The target is the polar-differentiation response regulator DivK from a Candidatus Lokiarchaeota archaeon.

Target sequence: MEKKVVVIEDDPKNMKLFKAIIQSIQDVKIYGETRGDRGLILIKKVKPDLIILDIRLPKLDGIEICKQLRRLEDFRETPILAVTAFAMKGDKERILKAGFDEYISKPIKVSEFKKKVRYHLKV

Starting minibinder sequence: NEEEEEELSEEEEEEIRRLANEALKEGASEGDSEETMFVKVIDKVEDFDEVFANRLIEVLEEKLQ

Predicted structure:
Amino acid sequence: MEKKVVVIEDDPKNMKLFKAIIQSIQDVKIYGETRGDRGLILIKKVKPDLIILDIRLPKLDGIEICKQLRRLEDFRETPILAVTAFAMKGDKERILKAGFDEYISKPIKVSEFKKKVRYHLKV
Amino acid sequence: NEEEEEELSEEEEEEIRRLANEALKEGASEGDSEETMFVKVIDKVEDFDEVFANRLIEVLEEKLQ
Repeated sequence: MEKKVVVIEDDPKNMKLFKAIIQSIQDVKIYGETRGDRGLILIKKVKPDLIILDIRLPKLDGIEICKQLRRLEDFRETPILAVTAFAMKGDKERILKAGFDEYISKPIKVSEFKKKVRYHLKV
Repeated sequence: NEEEEEELSEEEEEEIRRLANEALKEGASEGDSEETMFVKVIDKVEDFDEVFANRLIEVLEEKLQ
């Protein structure tokens, strides 16, 4: 059964890395966008099994995207992982309170990223 | 300015060159596409972070040009 992942990341090098990690997981199809506004449109179109969302996006940040998605019935239960450069005390609680299911702090460790993706995809 | 890149050690840069060369050799032997080479090489560095992994991708890309 093919799983669909949408990644919203504005850094093209990080996008390529994330795709390489996720493509090593069998039966997964990846969609990417670099802007929050286009990313939201892509998410609604694809209706993915997992959303990976950089918090730090210009204009429309990842927290706002997450809040908008959680207002939509189609995305109430969809796993949303936050990627953030801020791993300070309290950041995790704040991100999860916003509606994210989990977070990954930068710089990401390849094994941690892959493991969390697999967990939330149930693979 | 707040623009900082984490620096890789000389030892890490040597490892990256070795891994990139191994990926090229393996890819040639197995007939791998470039995409498959990237997937395979990143799979070998699961214990590393994105700074190391991004540099490895960059070095491999340069060798494939």

All structures and binding effects described here come from computation rather than measurement.

## Step 1: Phe48Lys

The binder's loop residue Phe48 makes a backbone hydrogen bond with the target's Val110. Which binds more strongly, Phe48Lys or the parent, meaning the best design so far? The variant is predicted to be stronger and becomes the new parent. Lysine keeps the same bond, so the contacts do not explain the gain. An exposed position may simply suit a charged side chain.

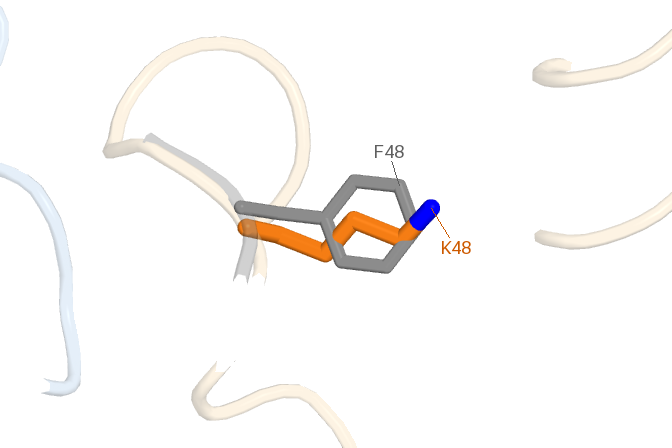
Phe48Lys, with no target residue near enough to draw; close-ups show the old side chain in gray, the new in orange and target residues in blue. Each close-up shows one of several predicted models, with close polar atoms joined by dashes; a bond that most other predictions lack is treated as absent in the text.

## Step 2: Ile42Gln

Ile42, in the binder's second helix, rests against the target's Leu17, Ala20 and Ile21. Does Ile42Gln leave binding intact? No, predicted binding is severely impaired, and the parent stays. The variant has no reliable placement on the target, probably because a polar amide is a poor match for this hydrophobic patch.

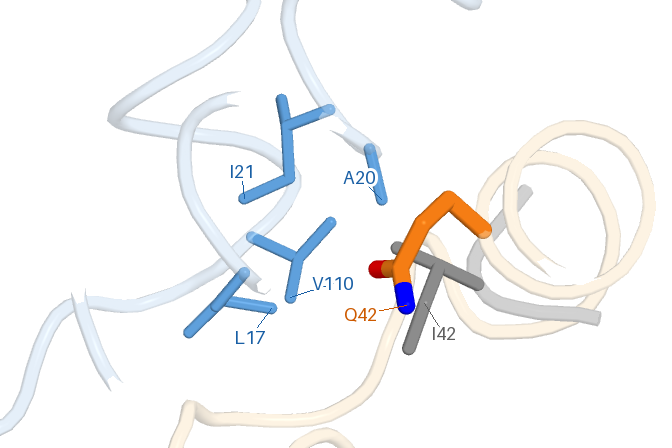
Ile42Gln beside the target's Leu17, Ala20, Ile21 and Val110.

## Step 3: Glu46Trp

The binder's loop residue Glu46 touches the target's Val110 and Ser111, hydrogen-bonds to Ser111 through its backbone and forms a salt bridge with Lys114. Following Glu46Trp, how does the binder compare with the parent? It is predicted to bind far worse and is dropped. No dependable complex emerges, perhaps because the large indole ring cannot fit where the backbones approach so closely.

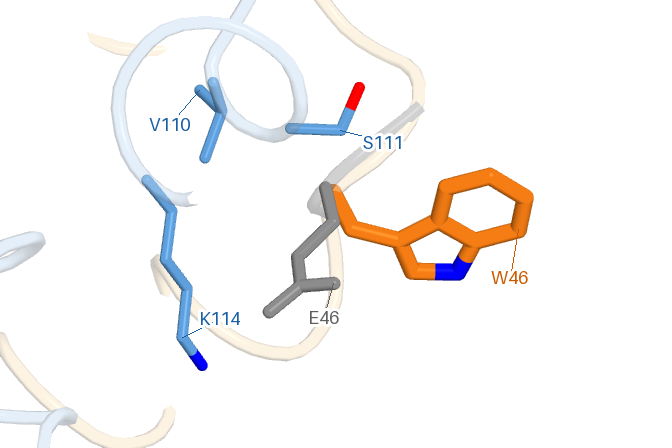
Glu46Trp beside the target's Val110, Ser111 and Lys114.

## Step 4: Ile42Leu

Ile42Leu puts an isomer in place of the isoleucine that meets the target's Leu17, Ala20 and Ile21. Is the variant or the parent stronger? The parent is, by a wide predicted margin, and it stays. The variant's position on the target is uncertain. Leucine is similarly hydrophobic but branches one carbon farther out, which suggests that shape matters here too.

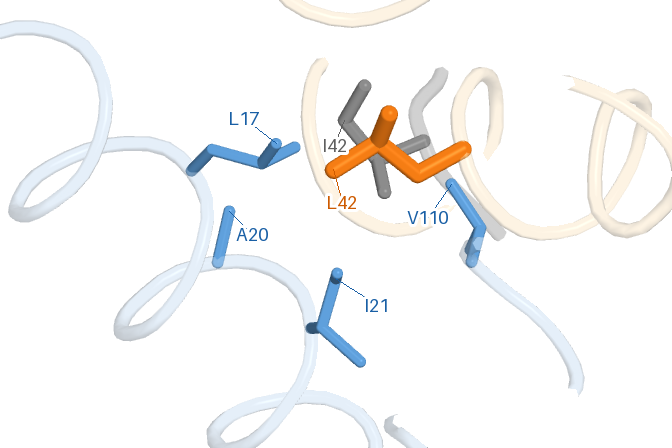
Ile42Leu beside the target's Leu17, Ala20, Ile21 and Val110.

## Step 5: Asp49Val

Asp49, in the binder's loop, lies against the target's Lys109. Does binding survive Asp49Val? It is computed to suffer badly, so the substitution is discarded. Valine only grazes the target's Ile108 and Lys109. Aspartate may help through its negative charge near the lysine, or by shaping the loop just before the third helix.

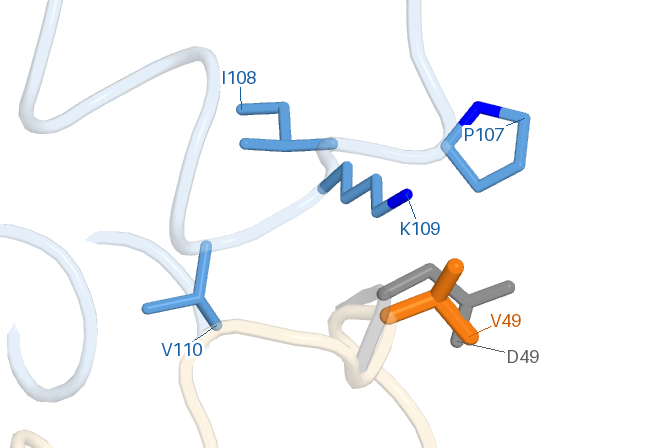
Asp49Val beside the target's Pro107, Ile108, Lys109 and Val110.

## Step 6: Glu30Asn/Ile57Phe

The binder's Glu30, in the first helix, has no lasting contact with the target, while Ile57, in the third, leans on the target's Lys16 and Leu17. How does the binder fare after Glu30Asn/Ile57Phe? It is predicted to bind better, and both substitutions are carried forward.

Asn30 also stays clear of the target. Phe57 keeps both contacts and reaches Ala20, and the binder's Ile42 gains the target's Val110. Broader hydrophobic coverage by the ring is a plausible cause, but neither substitution is tested alone.

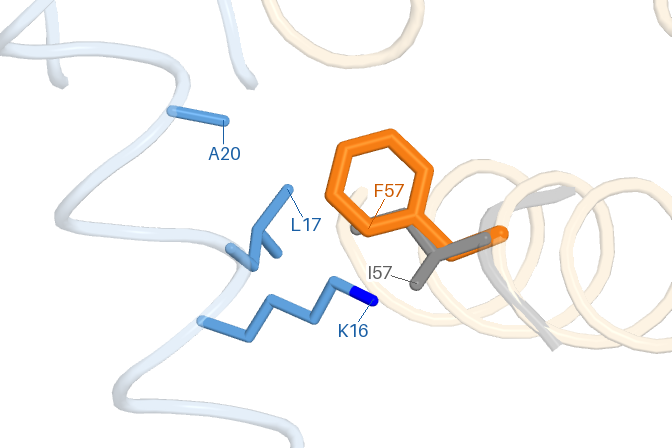
Ile57Phe beside the target's Lys16, Leu17 and Ala20.

## Step 7: Glu61Gln

Glu61, in the binder's third helix, forms a salt bridge with the target's Lys16. Which ranks higher, Glu61Gln or the parent? Neither; their predicted binding is about equal, and the parent is kept. Glutamine hydrogen-bonds to the same lysine, so a neutral polar partner seems sufficient. The binder's Ile42 meanwhile trades the target's Leu17 and Val110 for Ser24.

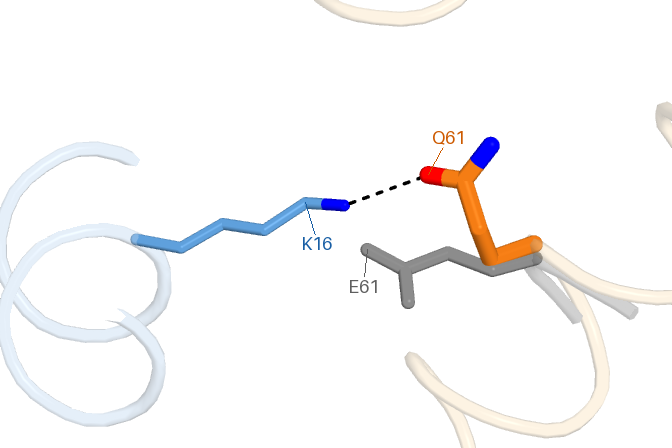
Glu61Gln beside the target's Lys16.

## Step 8: Asp49Leu

Asp49Leu gives a longer hydrophobic side chain to the loop position next to the target's Lys109. Is binding preserved? No, it is predicted to weaken, and Asp49 stays. Leucine touches the target's Pro107 as well as Lys109, and the binder's Ile42 again exchanges Leu17 and Val110 for Ser24. As with valine, nonpolar contact apparently cannot replace what the small, charged aspartate supplies.

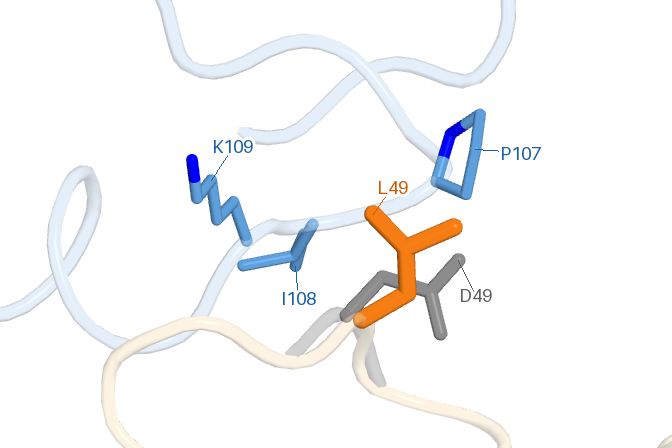
Asp49Leu beside the target's Pro107, Ile108 and Lys109.

## Step 9: Lys48Tyr/Glu61Val

The binder's Lys48 holds the backbone hydrogen bond to the target's Val110, and Glu61 pairs with the target's Lys16. Where does Lys48Tyr/Glu61Val stand against the parent? Its predicted binding is much worse, and it is set aside. Tyr48 loses the bond and merely brushes the target's Ile108, Lys109 and Val110. Val61 makes no consistent contact, and the binder's Ile42 leaves Leu17. Either lost polar link could contribute.

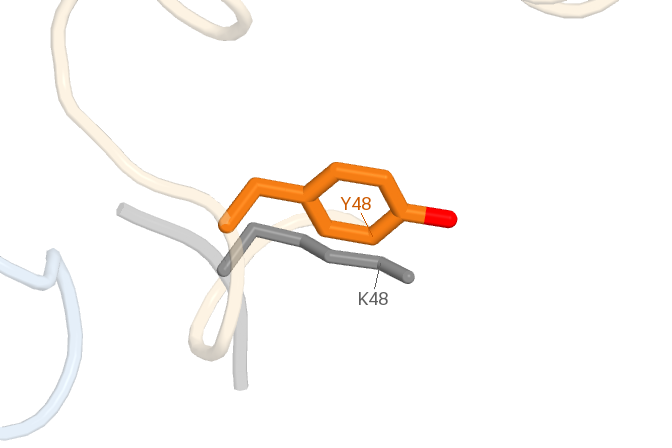
Lys48Tyr, with no target residue near enough to draw.

## Step 10: Glu35Asp

Glu35, in the binder's second helix, hydrogen-bonds to the target's Gln23. Which holds the target more tightly, Glu35Asp or the parent? They look equivalent in the prediction, so the parent remains. The shorter aspartate no longer reliably reaches the target, which suggests that this bond adds little.

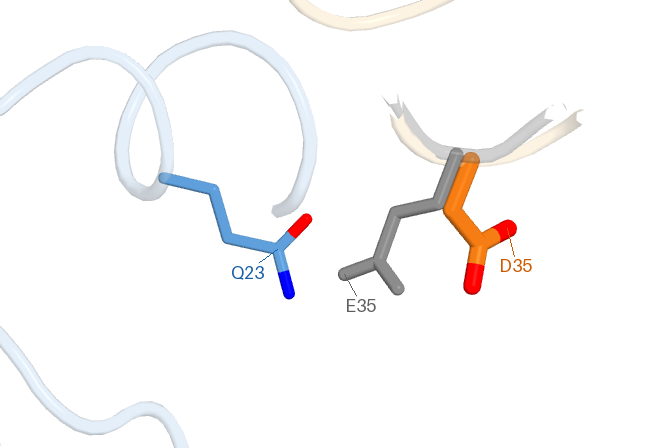
Glu35Asp beside the target's Gln23.

## Step 11: Val45Tyr/Glu46Trp

In the binder's loop, Val45 just skims the target's Val110, while Glu46 bonds to Ser111 and Lys114. Does Val45Tyr/Glu46Trp leave binding intact? No, the predicted loss is large, and neither substitution is kept. The variant cannot be placed with confidence. Tryptophan alone had this effect in step 3, probably through crowding, so the tyrosine's own effect is unknown.

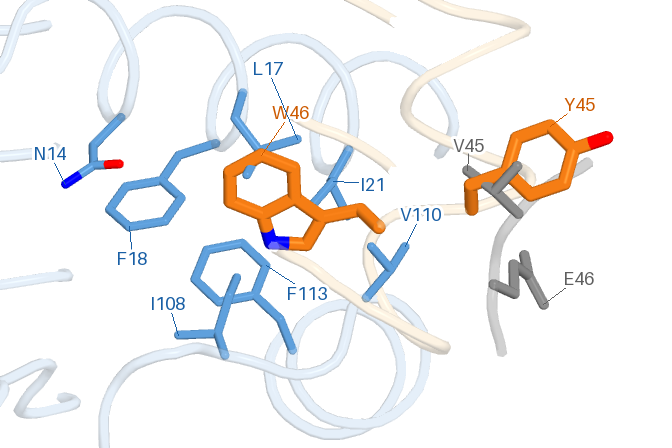
Val45Tyr/Glu46Trp laid onto the parent's pose, with the target's Asn14, Leu17, Phe18, Ile21, Ile108, Val110 and Phe113.

## Step 12: Ile42Trp/Glu61Tyr

The binder's Ile42 sits among the target's Leu17, Ala20, Ile21 and Val110, and Glu61 makes its salt bridge to Lys16. Following Ile42Trp/Glu61Tyr, how does binding compare? It is predicted to be far weaker, with no trustworthy binding arrangement, and the parent stands. Tryptophan is probably too big for a site that does not accept leucine, though the tyrosine may share the responsibility.

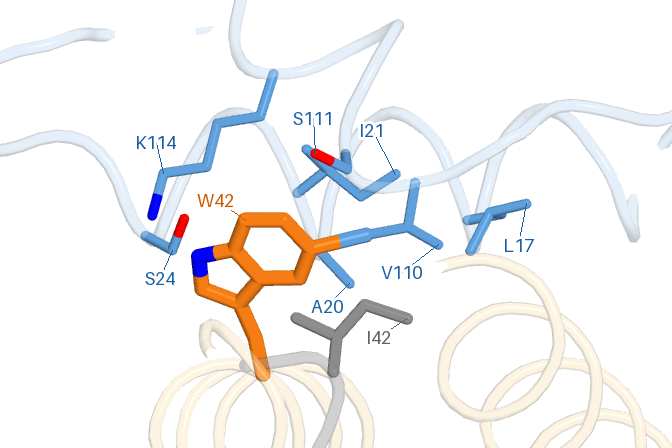
Ile42Trp beside the target's Leu17, Ala20, Ile21, Ser24, Val110, Ser111 and Lys114.

## Step 13: Glu46Ala/Glu50Asp

The binder's Glu46 bonds to the target's Ser111 and Lys114. Glu50, at the start of the third helix, touches the target's Lys106, Pro107 and Ile108, hydrogen-bonding to the Ile108 backbone. Is Glu46Ala/Glu50Asp or the parent the stronger binder? The parent is predicted to be much stronger and is retained.

The variant shifts on the target. Ala46 keeps a backbone bond to Ser111 and touches Lys114 without a salt bridge. Asp50 moves beside Lys109 and bonds to the backbones of Val110 and Ser111. The binder's Lys48 loses its bond to Val110, and Ile42 and Ala53 both leave Leu17. New bonds from the binder's Asn54 to Ile108 and Val110 apparently do not compensate for the disturbed alignment.

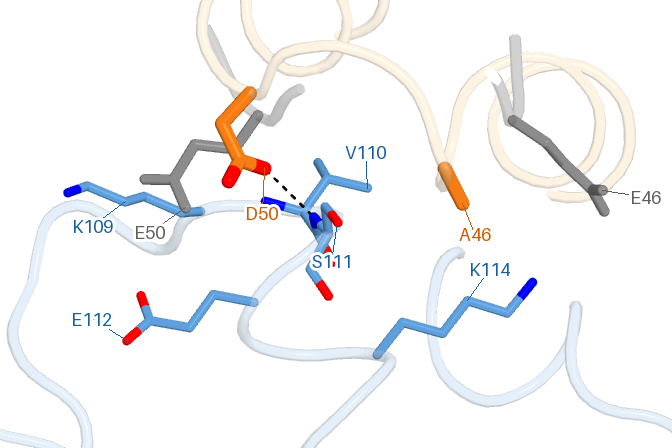
Glu46Ala/Glu50Asp, with the old binder laid onto the new pose, beside the target's Lys109, Val110, Ser111, Glu112 and Lys114.

## Step 14: Ala53Leu

Ala53, in the binder's third helix, touches the target's Leu17. Does binding hold up after Ala53Leu? Yes, it is computed to be essentially untouched, and the parent stays. Leucine adds the target's Ile21, but the binder's Ile42 and Phe57 both lose Leu17, and Ile42 swaps Val110 for Ser24. The extra bulk seems only to redistribute the packing.

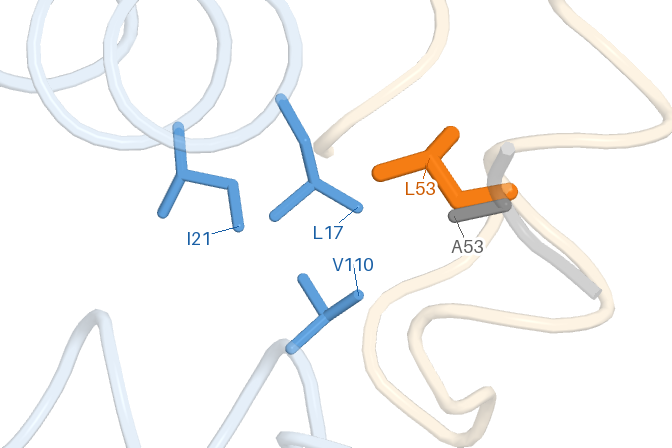
Ala53Leu beside the target's Leu17, Ile21 and Val110.

## Step 15: Glu50Ser

The binder's Glu50 lies along the target's Lys106, Pro107 and Ile108 and bonds to the Ile108 backbone. After Glu50Ser, how does the binder compare with the parent? It is predicted to bind far better and becomes the new parent.

Serine keeps the contact and both kinds of hydrogen bond with Ile108, giving up Lys106 and Pro107. The binder's Glu46 and Asn54 gain packing with the target's Lys114 and Lys13, respectively. Ile42 moves from Leu17 and Val110 to Ser24, and Glu35 lets go of Gln23. A small, neutral hydroxyl probably satisfies the target's backbone without the cost of confining a charged group.

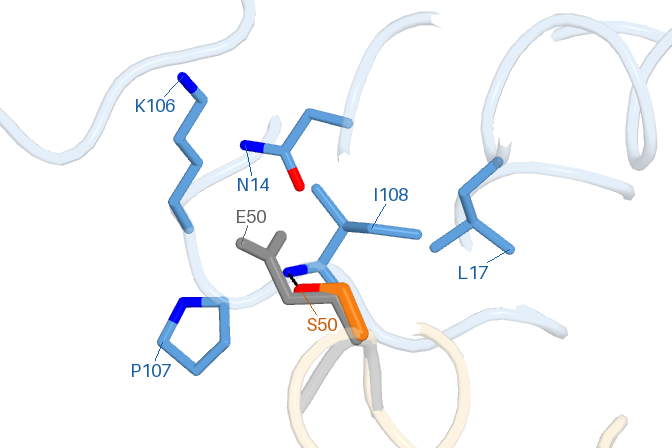
Glu50Ser beside the target's Asn14, Leu17, Lys106, Pro107 and Ile108.

## Step 16: Val39Ala

Val39, in the binder's second helix, covers the target's Gln23 and Ser24. Which is stronger, Val39Ala or the parent? The prediction favors the parent, so valine stays. Alanine reaches only Gln23, and packing is also lost between the binder's Glu46 and Lys114 and between its Ser50 and Ile108. Valine's two methyl groups may help seat the whole binder.

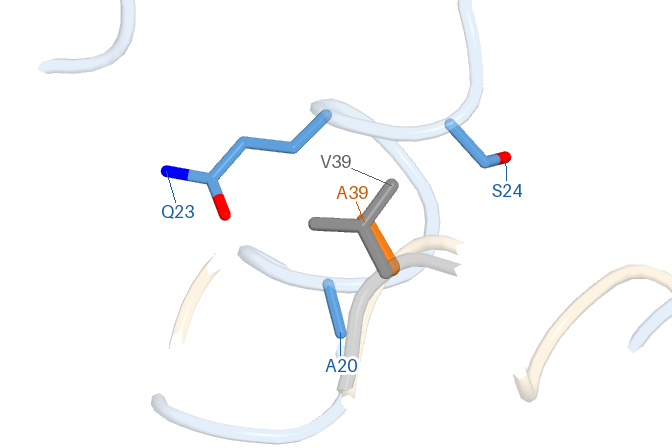
Val39Ala beside the target's Ala20, Gln23 and Ser24.

## Step 17: Glu46Ala

The binder's Glu46 now has a backbone bond to the target's Ser111, plus packing and a salt bridge with Lys114. Does Glu46Ala alone leave binding intact? Yes, predicted binding is about the same, and the parent is kept. Alanine loses Lys114 but still bonds to Ser111, while the binder's Glu35 regains Gln23 and Val45 settles against Val110.

The salt bridge therefore looks dispensable. This points toward Asp50 as the cause of the loss in step 13, although the parent there was different.

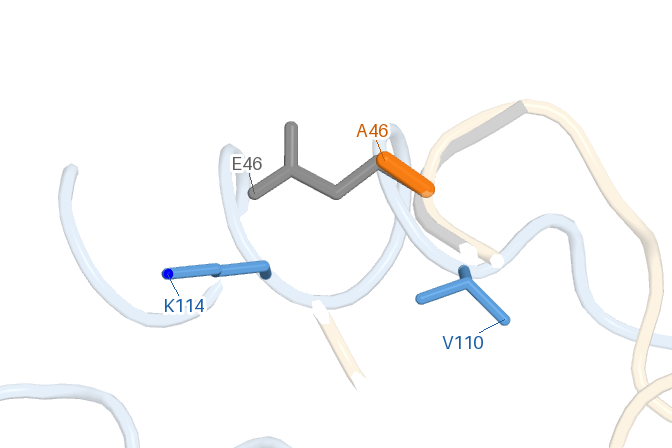
Glu46Ala beside the target's Val110 and Lys114.

## Step 18: Ile42Val

The binder's Ile42 now contacts the target's Ala20, Ile21 and Ser24. Following Ile42Val, how does the binder compare? It is predicted to bind comparably, and the parent remains. Valine keeps Ala20 and Ile21 but not Ser24. The binder's Glu35 recovers its bond to Gln23, and Glu46 loses its packing with Lys114. Valine, like isoleucine, branches at the beta carbon, which may be why it is tolerated where leucine was not.

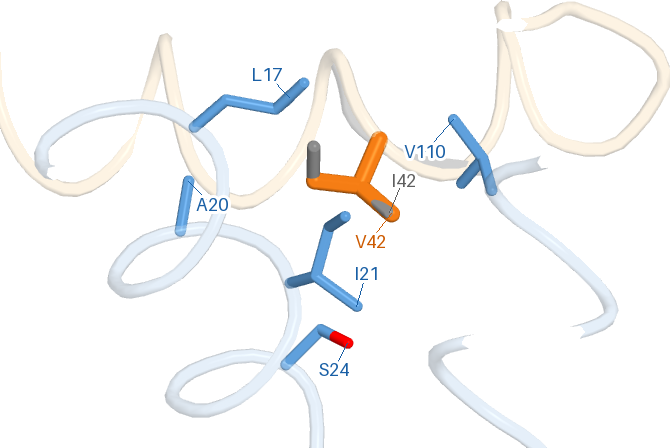
Ile42Val beside the target's Leu17, Ala20, Ile21, Ser24 and Val110.

## What the target wants

The best design carries Glu30Asn/Phe48Lys/Glu50Ser/Ile57Phe. It has a confidently modelled interface and is predicted to bind far better than the starting design.

Final sequence: NEEEEEELSEEEEEEIRRLANEALKEGASNGDSEETMFVKVIDKVEDKDSVFANRLFEVLEEKLQ

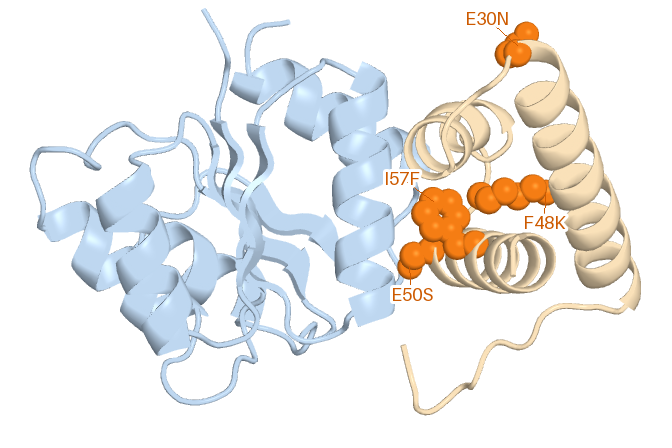
The whole final complex, with the target in pale blue, the binder in pale orange and the side chains that differ from the start as orange spheres.

Against the target's helix from Lys16 to Ser24, the predictions favor well-fitted hydrophobic side chains. Binder position 42 prefers beta-branched isoleucine or valine, and position 39 does better with valine than alanine. Phenylalanine fits at 57, though its benefit was seen only together with Asn30, and position 53 accepts alanine or leucine.

Along the target's Ile108 to Ser111, the predictions favor backbone hydrogen bonds from binder positions 46, 48 and 50. Serine at 50 gives the largest predicted gain, with lysine preferred at 48 and aspartate at 49. The side-chain links from positions 35 and 46 appear optional, and position 61 can meet the target's Lys16 with glutamate or glutamine.

The predictions argue against glutamine or leucine at 42, tryptophan at 46 and hydrophobic replacements at 49. Aromatics at 42 and 48, and aspartate at 50, are also suspect, although they were tried here only alongside other substitutions.